A binder at this site on the mannose-6-phosphate isomerase-like protein of Actinomycetes, a member of the cupin superfamily, faced mixed chemistry. The target's strands and loops set hydrophobic side chains beside acids, histidines and arginines, and covering the former risks stripping water from the latter without offering them new partners.

The target sequence was: MPEESPTVAADSLPEQPTVLVLADVHELVDDSRIPSGARWTLAEPGRQLDANLIHLPAGQRVETHTEPDLDVVLVVVAGGGSVGTPNGEQTLADGNIVWLPHGSTRNITAGDSGLSYLTVHRRRPGLQISKRPGH

The starting binder, a 117-residue nanobody, was: QLQLVESGGGLVQAGGSMRLSCAASGFIFIFSMGWHRQAPGKQRELVAKIDSRGTDYDDSVKGRFTISRDNTKNTVYLQMNSLKVEDTAVYYCAADGISLLGNYVYWGQGTQVTVSS

Predicted starting complex, target first:
Amino acid sequence: MPEESPTVAADSLPEQPTVLVLADVHELVDDSRIPSGARWTLAEPGRQLDANLIHLPAGQRVETHTEPDLDVVLVVVAGGGSVGTPNGEQTLADGNIVWLPHGSTRNITAGDSGLSYLTVHRRRPGLQISKRPGH
Amino acid sequence: QLQLVESGGGLVQAGGSMRLSCAASGFIFIFSMGWHRQAPGKQRELVAKIDSRGTDYDDSVKGRFTISRDNTKNTVYLQMNSLKVEDTAVYYCAADGISLLGNYVYWGQGTQVTVSS
């Protein structure tokens, strides 16, 4: 028996997800309007990942901390610095891909030219009021 | 360093009003702030939330509680009117935002609200 396509599915289907070019990291690195902190943040509704482009001016540190839950991929997009762990320090240079596993203890120090990097990790649940679907 | 500082709790008679405040510091950017409460022997529940799209409330407080935010101070307020004995709880401020290596949900220390009959 041939099956009819459900009319509800055809007429009320959600819009197709849109593939977007969101930013150019070279333009973000060159944008000095934000001298420290996030120059770009992934803000797409319904996203399963979070991502941020961060700039640290020369000598600024990410203080020693342990992240218990998130694996983070960090990509150096400009400048350099160092990442410190209990096992020692490693130099960061432009183009490096850094694995920051959950449970690791680390710090980061921007070098003399500053440090710009992209972080990507899974999205944590935010503040949630309702158990009701559709929010 | 990330910090949330609550103030404004205390003792109030049923039918009365109280305003809670919470100031956030150390975040690069804050997506949303909210208030949770935990009564003795119960689970913590989020009762009010504010973000760039607006506010949201648990059904038990709608029409009585109002959350507002002063973005210039990174401060959130909870105006609680027509208070009931059932509103007695520790109230916790929470913030969802960006730190230097990732996104965090961070919690304040809590402030006691006691509603007497």

All structures and effects were computed rather than measured, each outcome resting on how a predicted interface scored. Numbering ran sequentially along each chain and followed no antibody scheme.

Round 1 combined I28V and G34M in CDR1 with N103L in CDR3, for a predicted loss against the start. The binder's Ile28 had rested on target Gly37 and Ala38, its Gly34 had grazed Leu127, and its Asn103 had hydrogen-bonded to Asp50 and Asn52. A leucine side chain cannot make those bonds, but the variant could not be placed reliably and no mutation could be singled out.

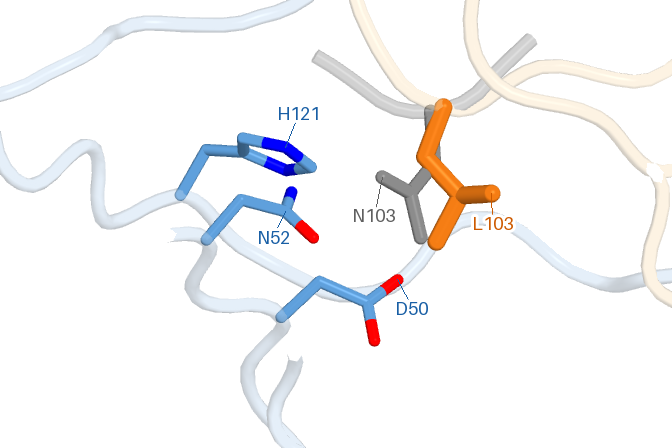
N103L overlaid on the starting pose near target Asp50, Asn52 and His121, with the old side chain gray, the new one orange and target residues blue. Dashes in these pictures mark polar contacts in a single prediction; the text counts only contacts that most of the models share.

In round 2, I98Y in CDR3 gave a predicted loss. The isoleucine had lain against Thr41 and Asn52 on the target's strands. A ring may have been too bulky there, although the variant's position remained uncertain.

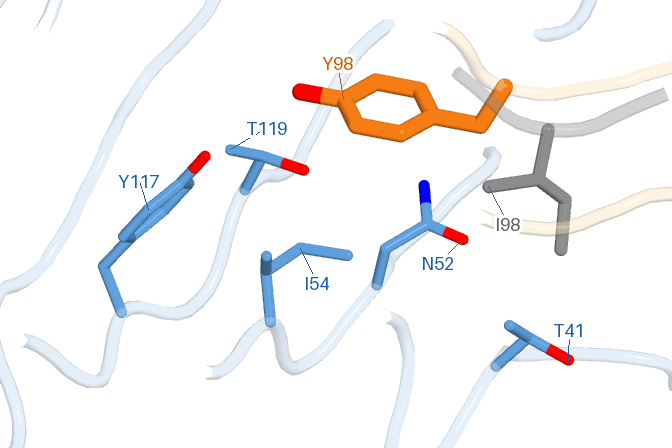
I98Y with target Thr41, Asn52, Ile54, Tyr117 and Thr119.

D56Y in CDR2 brought a predicted loss in round 3. The aspartate had contacted target Ile129. Tyrosine might seem a better partner for a hydrophobic residue, but no dependable complex emerged to explain the result.

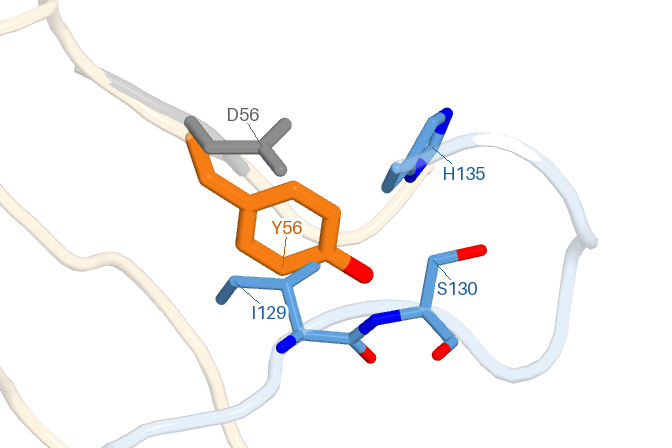
D56Y overlaid on the starting pose near target Ile129 and Ser130.

Round 4 introduced S32W in CDR1, and a loss was predicted. The serine had only brushed target Leu127. The new contacts were unresolved, so a lack of room for the indole was only a possibility.

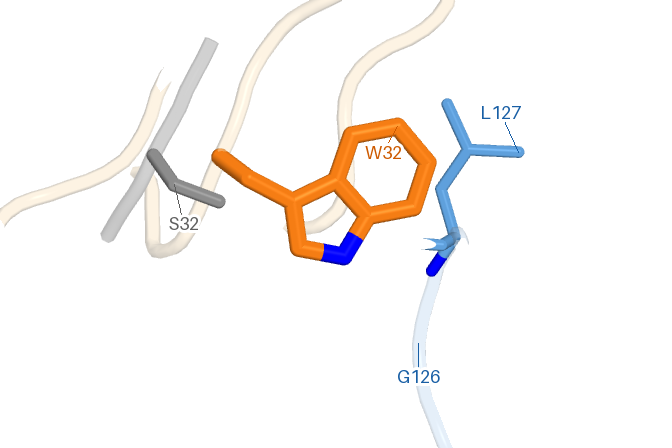
S32W beside target Gly126 and Leu127.

For I28T in CDR1, round 5 returned a predicted loss. Threonine keeps the branching of isoleucine but is smaller and more polar, perhaps making it a poorer cover for target Gly37 and Ala38. No trustworthy pose was available to check this.

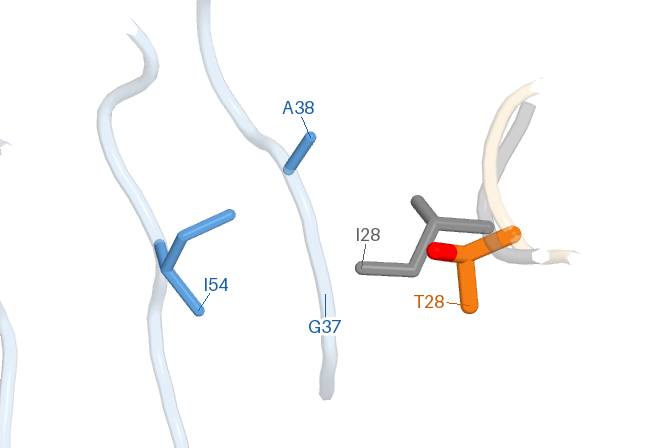
I28T overlaid on the starting pose near target Gly37, Ala38 and Ile54.

Round 6 joined M33V in CDR1 to D96Y and Y104W in CDR3, producing a predicted loss. Binder Met33 and Asp96 had lightly touched the target loop around Leu127, while binder Tyr104 had hydrogen-bonded to target Glu67. Removing that hydroxyl or adding bulk may have mattered, but the pose was uncertain and the effects inseparable.

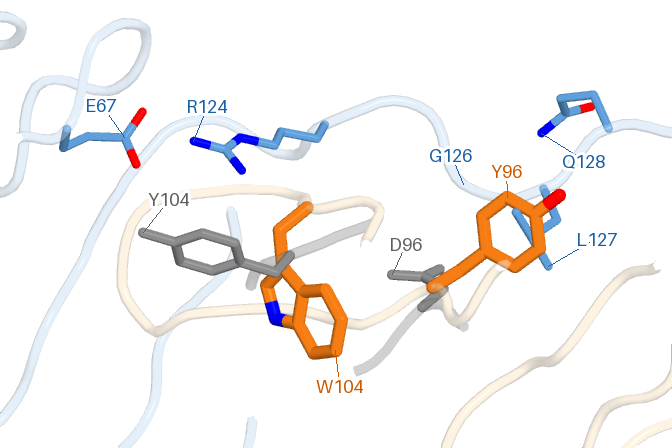
Y104W and D96Y overlaid on the starting pose near target Glu67, Arg124 and Leu127.

Round 7 introduced S32A in CDR1, a predicted gain, and this variant became the best design so far. Alanine, like serine, scarcely reached target Leu127, so the contacts did not explain the change. Together with the tryptophan result, it suggested a preference for a small nonpolar side chain.

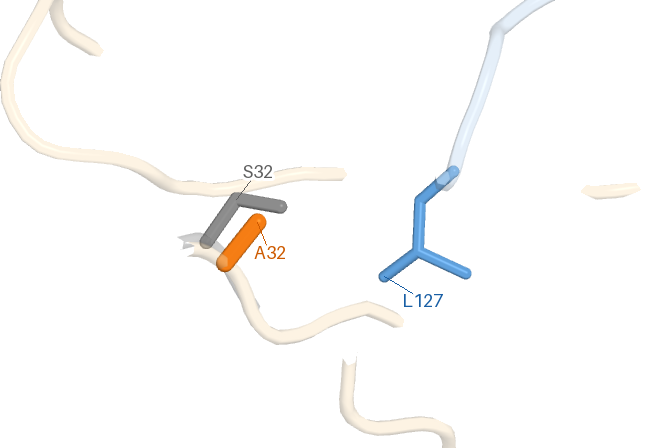
S32A beside target Leu127.

On that background, N103G in CDR3 caused a large predicted loss in round 8. The asparagine had hydrogen-bonded to target Asp50 and Asn52 and nestled against His121, which its backbone also bonded. Glycine removes the amide and adds flexibility, and the variant had no well-defined placement. This single mutation pointed to Asn103 as a polar anchor of the binder.

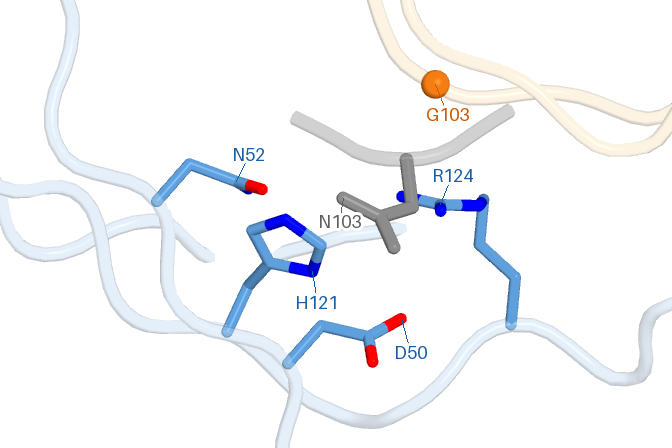
N103G with target Asp50, Asn52, His121 and Arg124.

Round 9 combined S99Y, G102Y and Y104D in CDR3 for a large predicted gain, and all three were carried forward. Binder Ser99 and Gly102 had made only marginal contact. Now Tyr99 hydrogen-bonded to target Glu63, while Tyr102 lay against target His65, Glu67, Leu70, Val72 and His121 and hydrogen-bonded to Glu67. Binder position 104 traded packing on target Glu67 for a salt bridge with Arg124, although its new negative charge remained near Glu67. The added polar pairings plausibly outweighed that repulsion, but packing also shifted elsewhere, and no one mutation could take the credit.

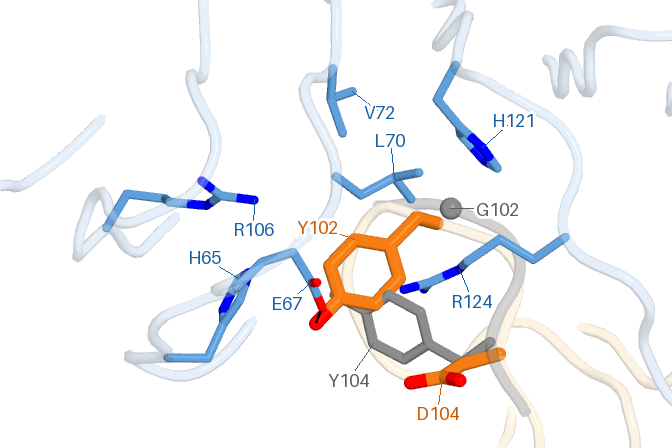
G102Y and Y104D with target His65, Glu67, Leu70, Val72, His121 and Arg124.

Y57W in CDR2, in round 10, left the prediction essentially unchanged and was not kept. The tyrosine had skimmed target Ile129 and the tryptophan made no consistent contact, as would fit a peripheral position.

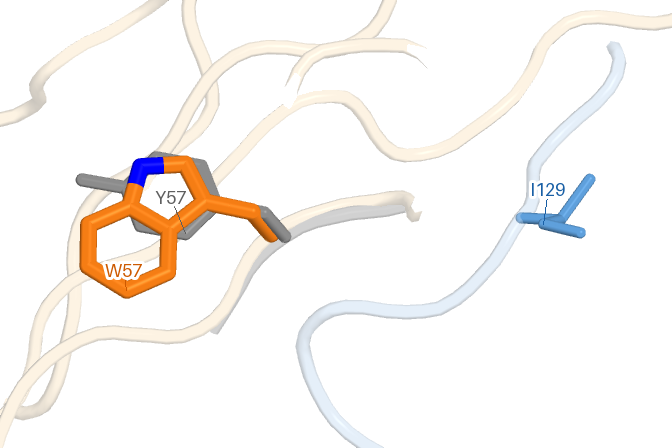
Y57W near target Ile129.

With I98W in CDR3, round 11 yielded a large predicted loss. Tryptophan retained the contact with target Asn52 and added Ile54, but binder Tyr102 left target Val72, and binder Lys62 came near the like charge of target Lys131. The bulky ring may have displaced the binder, making its extra contact a poor trade.

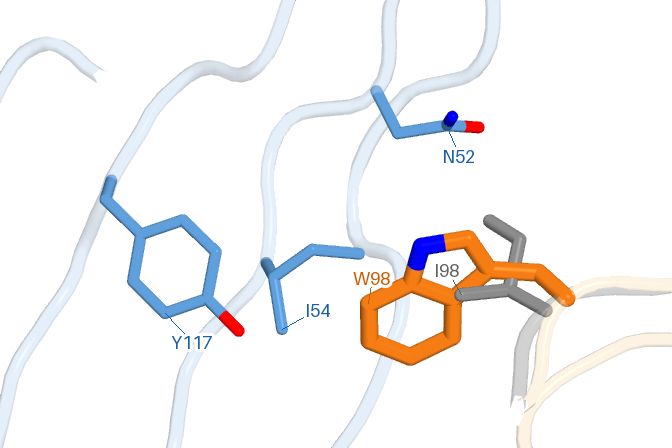
I98W with target Asn52, Ile54 and Tyr117.

Round 12 tested L100W in CDR3, which was predicted to be about neutral, so leucine stayed. Both side chains sat on target Val62 and His65, although binder Tyr99 lost its packing on target Glu63. The larger ring was apparently tolerated without reaching new partners.

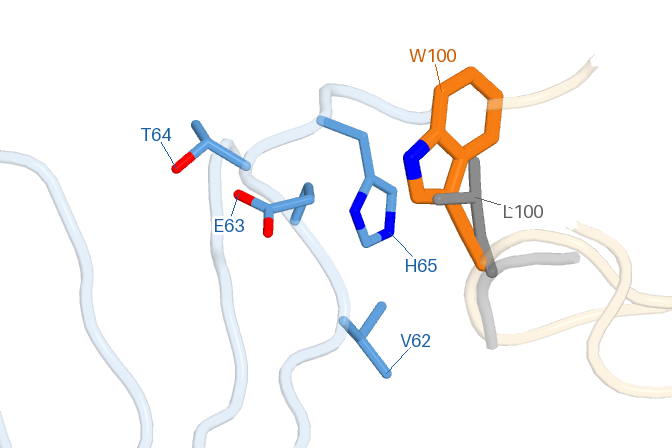
L100W with target Val62, Glu63 and His65.

In round 13, F31H in CDR1 made little predicted difference and was set aside. Histidine leaned on target Thr41 as phenylalanine had, suggesting that either flat ring could serve.

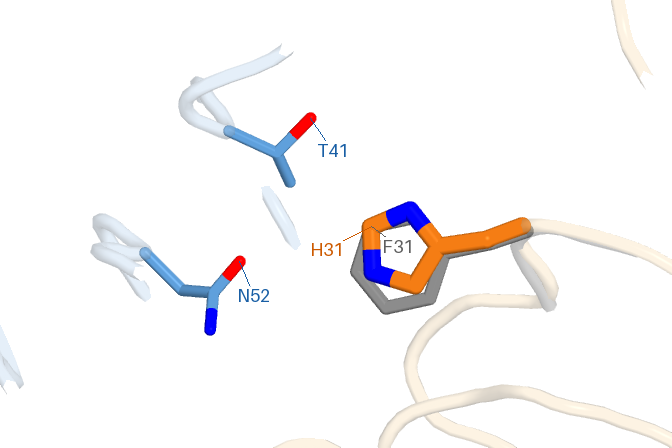
F31H beside target Thr41 and Asn52.

The CDR3 mutations A94L, D104W and V105S together gave a predicted loss in round 14. Binder Leu94 touched target Leu127 less than alanine had, Trp104 replaced the salt bridge to target Arg124 with packing, and Ser105 gave up valine's hold on target Gly126 and Leu127. Binder Asp96 and Tyr99 also lost packing. A poorer fit to this target loop was a likely cause, though each mutation's share was unknown.

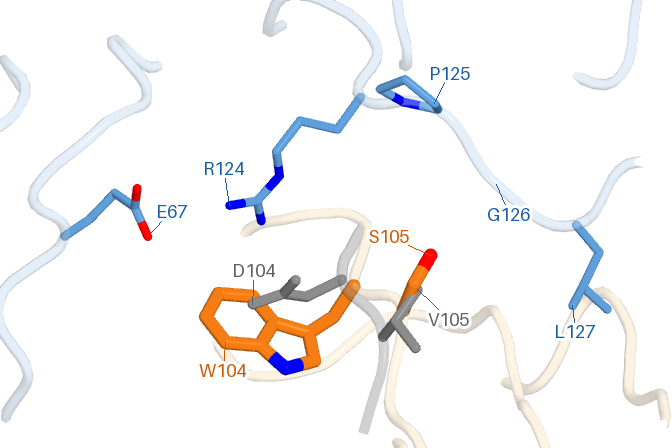
V105S and D104W with target Glu67, Arg124, Gly126 and Leu127.

For Y102V in CDR3, round 15 returned a predicted gain, and the mutation entered the best design so far. Valine kept the contacts with target Leu70 and His121 but gave up His65, Val72 and Glu67, including the hydrogen bond. Meanwhile, binder Leu101 reached target Arg106. A compact side chain may have let its neighbor settle better, and the tyrosine's many contacts were evidently dispensable.

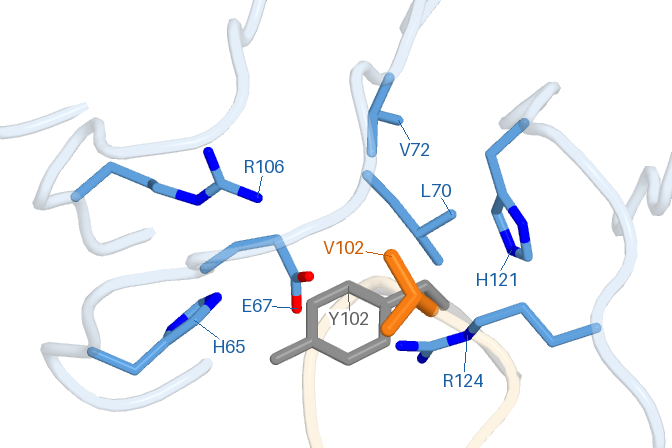
Y102V with target His65, Glu67, Leu70, Arg106 and His121.

Round 16 tested L100I in CDR3, with a predicted loss. Isoleucine retained target Glu63 and His65 but lost Val62, as did binder Leu101, and binder Ile28 and Tyr99 also shed contacts. Since leucine and tryptophan both reached Val62, branching next to the backbone seemed a likelier problem than size.

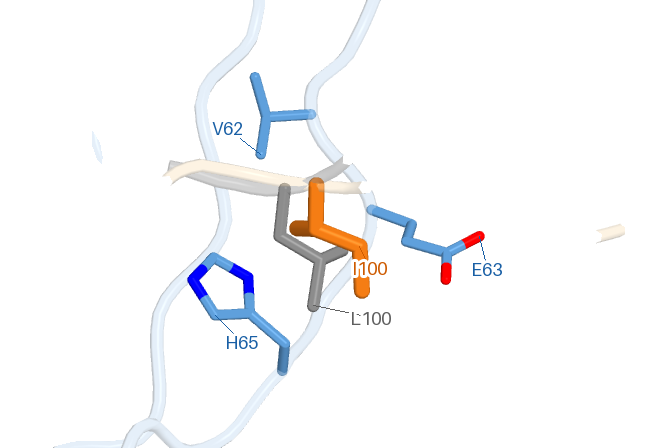
L100I with target Val62, Glu63 and His65.

I98R in CDR3 led to a large predicted loss in round 17. Arginine kept isoleucine's packing on target Asn52 and added hydrogen bonds to Asn52 and Thr119. Elsewhere, binder Asp56 gained a salt bridge with target Lys131, while binder Leu101 lost target Arg106. As with tyrosine and tryptophan, excess size may have been responsible, perhaps compounded by the cost of burying a charge.

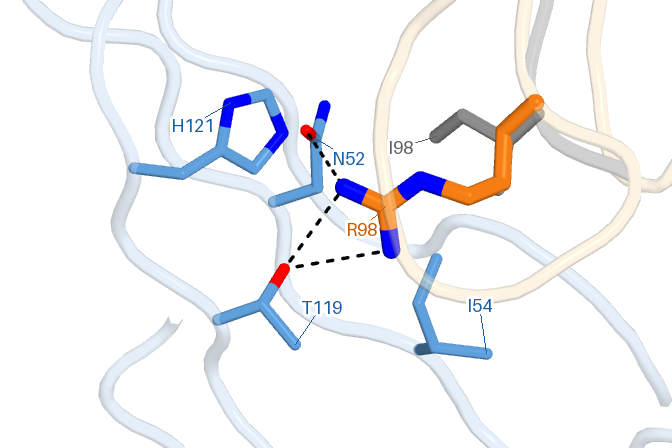
I98R with target Asn52, Ile54, Thr119 and His121.

The best design overall came from round 15 and differed from the start by S32A, S99Y, G102V and Y104D. It showed a large predicted gain over the start and a confidently modelled interface.

Its sequence was: QLQLVESGGGLVQAGGSMRLSCAASGFIFIFAMGWHRQAPGKQRELVAKIDSRGTDYDDSVKGRFTISRDNTKNTVYLQMNSLKVEDTAVYYCAADGIYLLVNDVYWGQGTQVTVSS

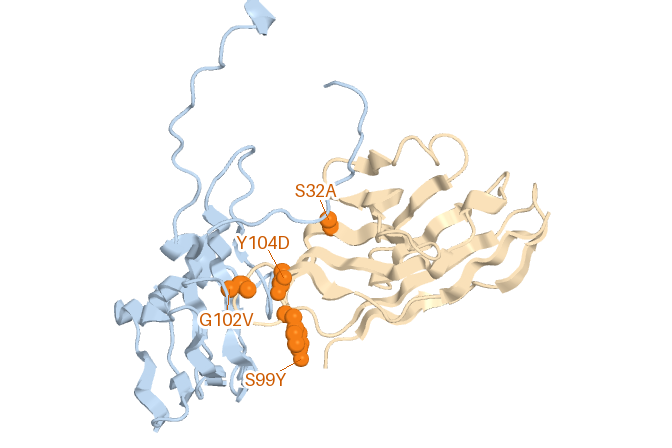
The whole final complex, with the target pale blue, the binder pale orange and side chains that differ from the start as orange spheres.

The predictions favored a binder whose CDR3 matched polar groups precisely around a hydrophobic center. Binder Asn103 supplied an amide for target Asp50 and Asn52, while Leu100 and Leu101 covered target Val62 and His65, with Leu101 extending to Arg106, Ile108 and Tyr117. Compact aliphatic residues suited binder positions 98 and 102, and alanine suited position 32. Binder Tyr99 and Asp104, paired with target Glu63 and Arg124, were favored as part of a combination but never tested alone. The target loop around Leu127 was held by binder Leu46, Asp56, Asp96 and Val105, with Lys49 bonding to its backbone. In CDR1, hydrophobic Ile28 and Phe29 and a ring at position 31 covered target Gly37, Ala38 and Thr41.

The predictions disfavored removing the binder's amide at 103, placing aromatic residues or arginine at 98, and introducing threonine at 28, tryptophan at 32, tyrosine at 56 or isoleucine at 100. Extra contacts at one position were a poor guide unless the rest of the interface kept its fit.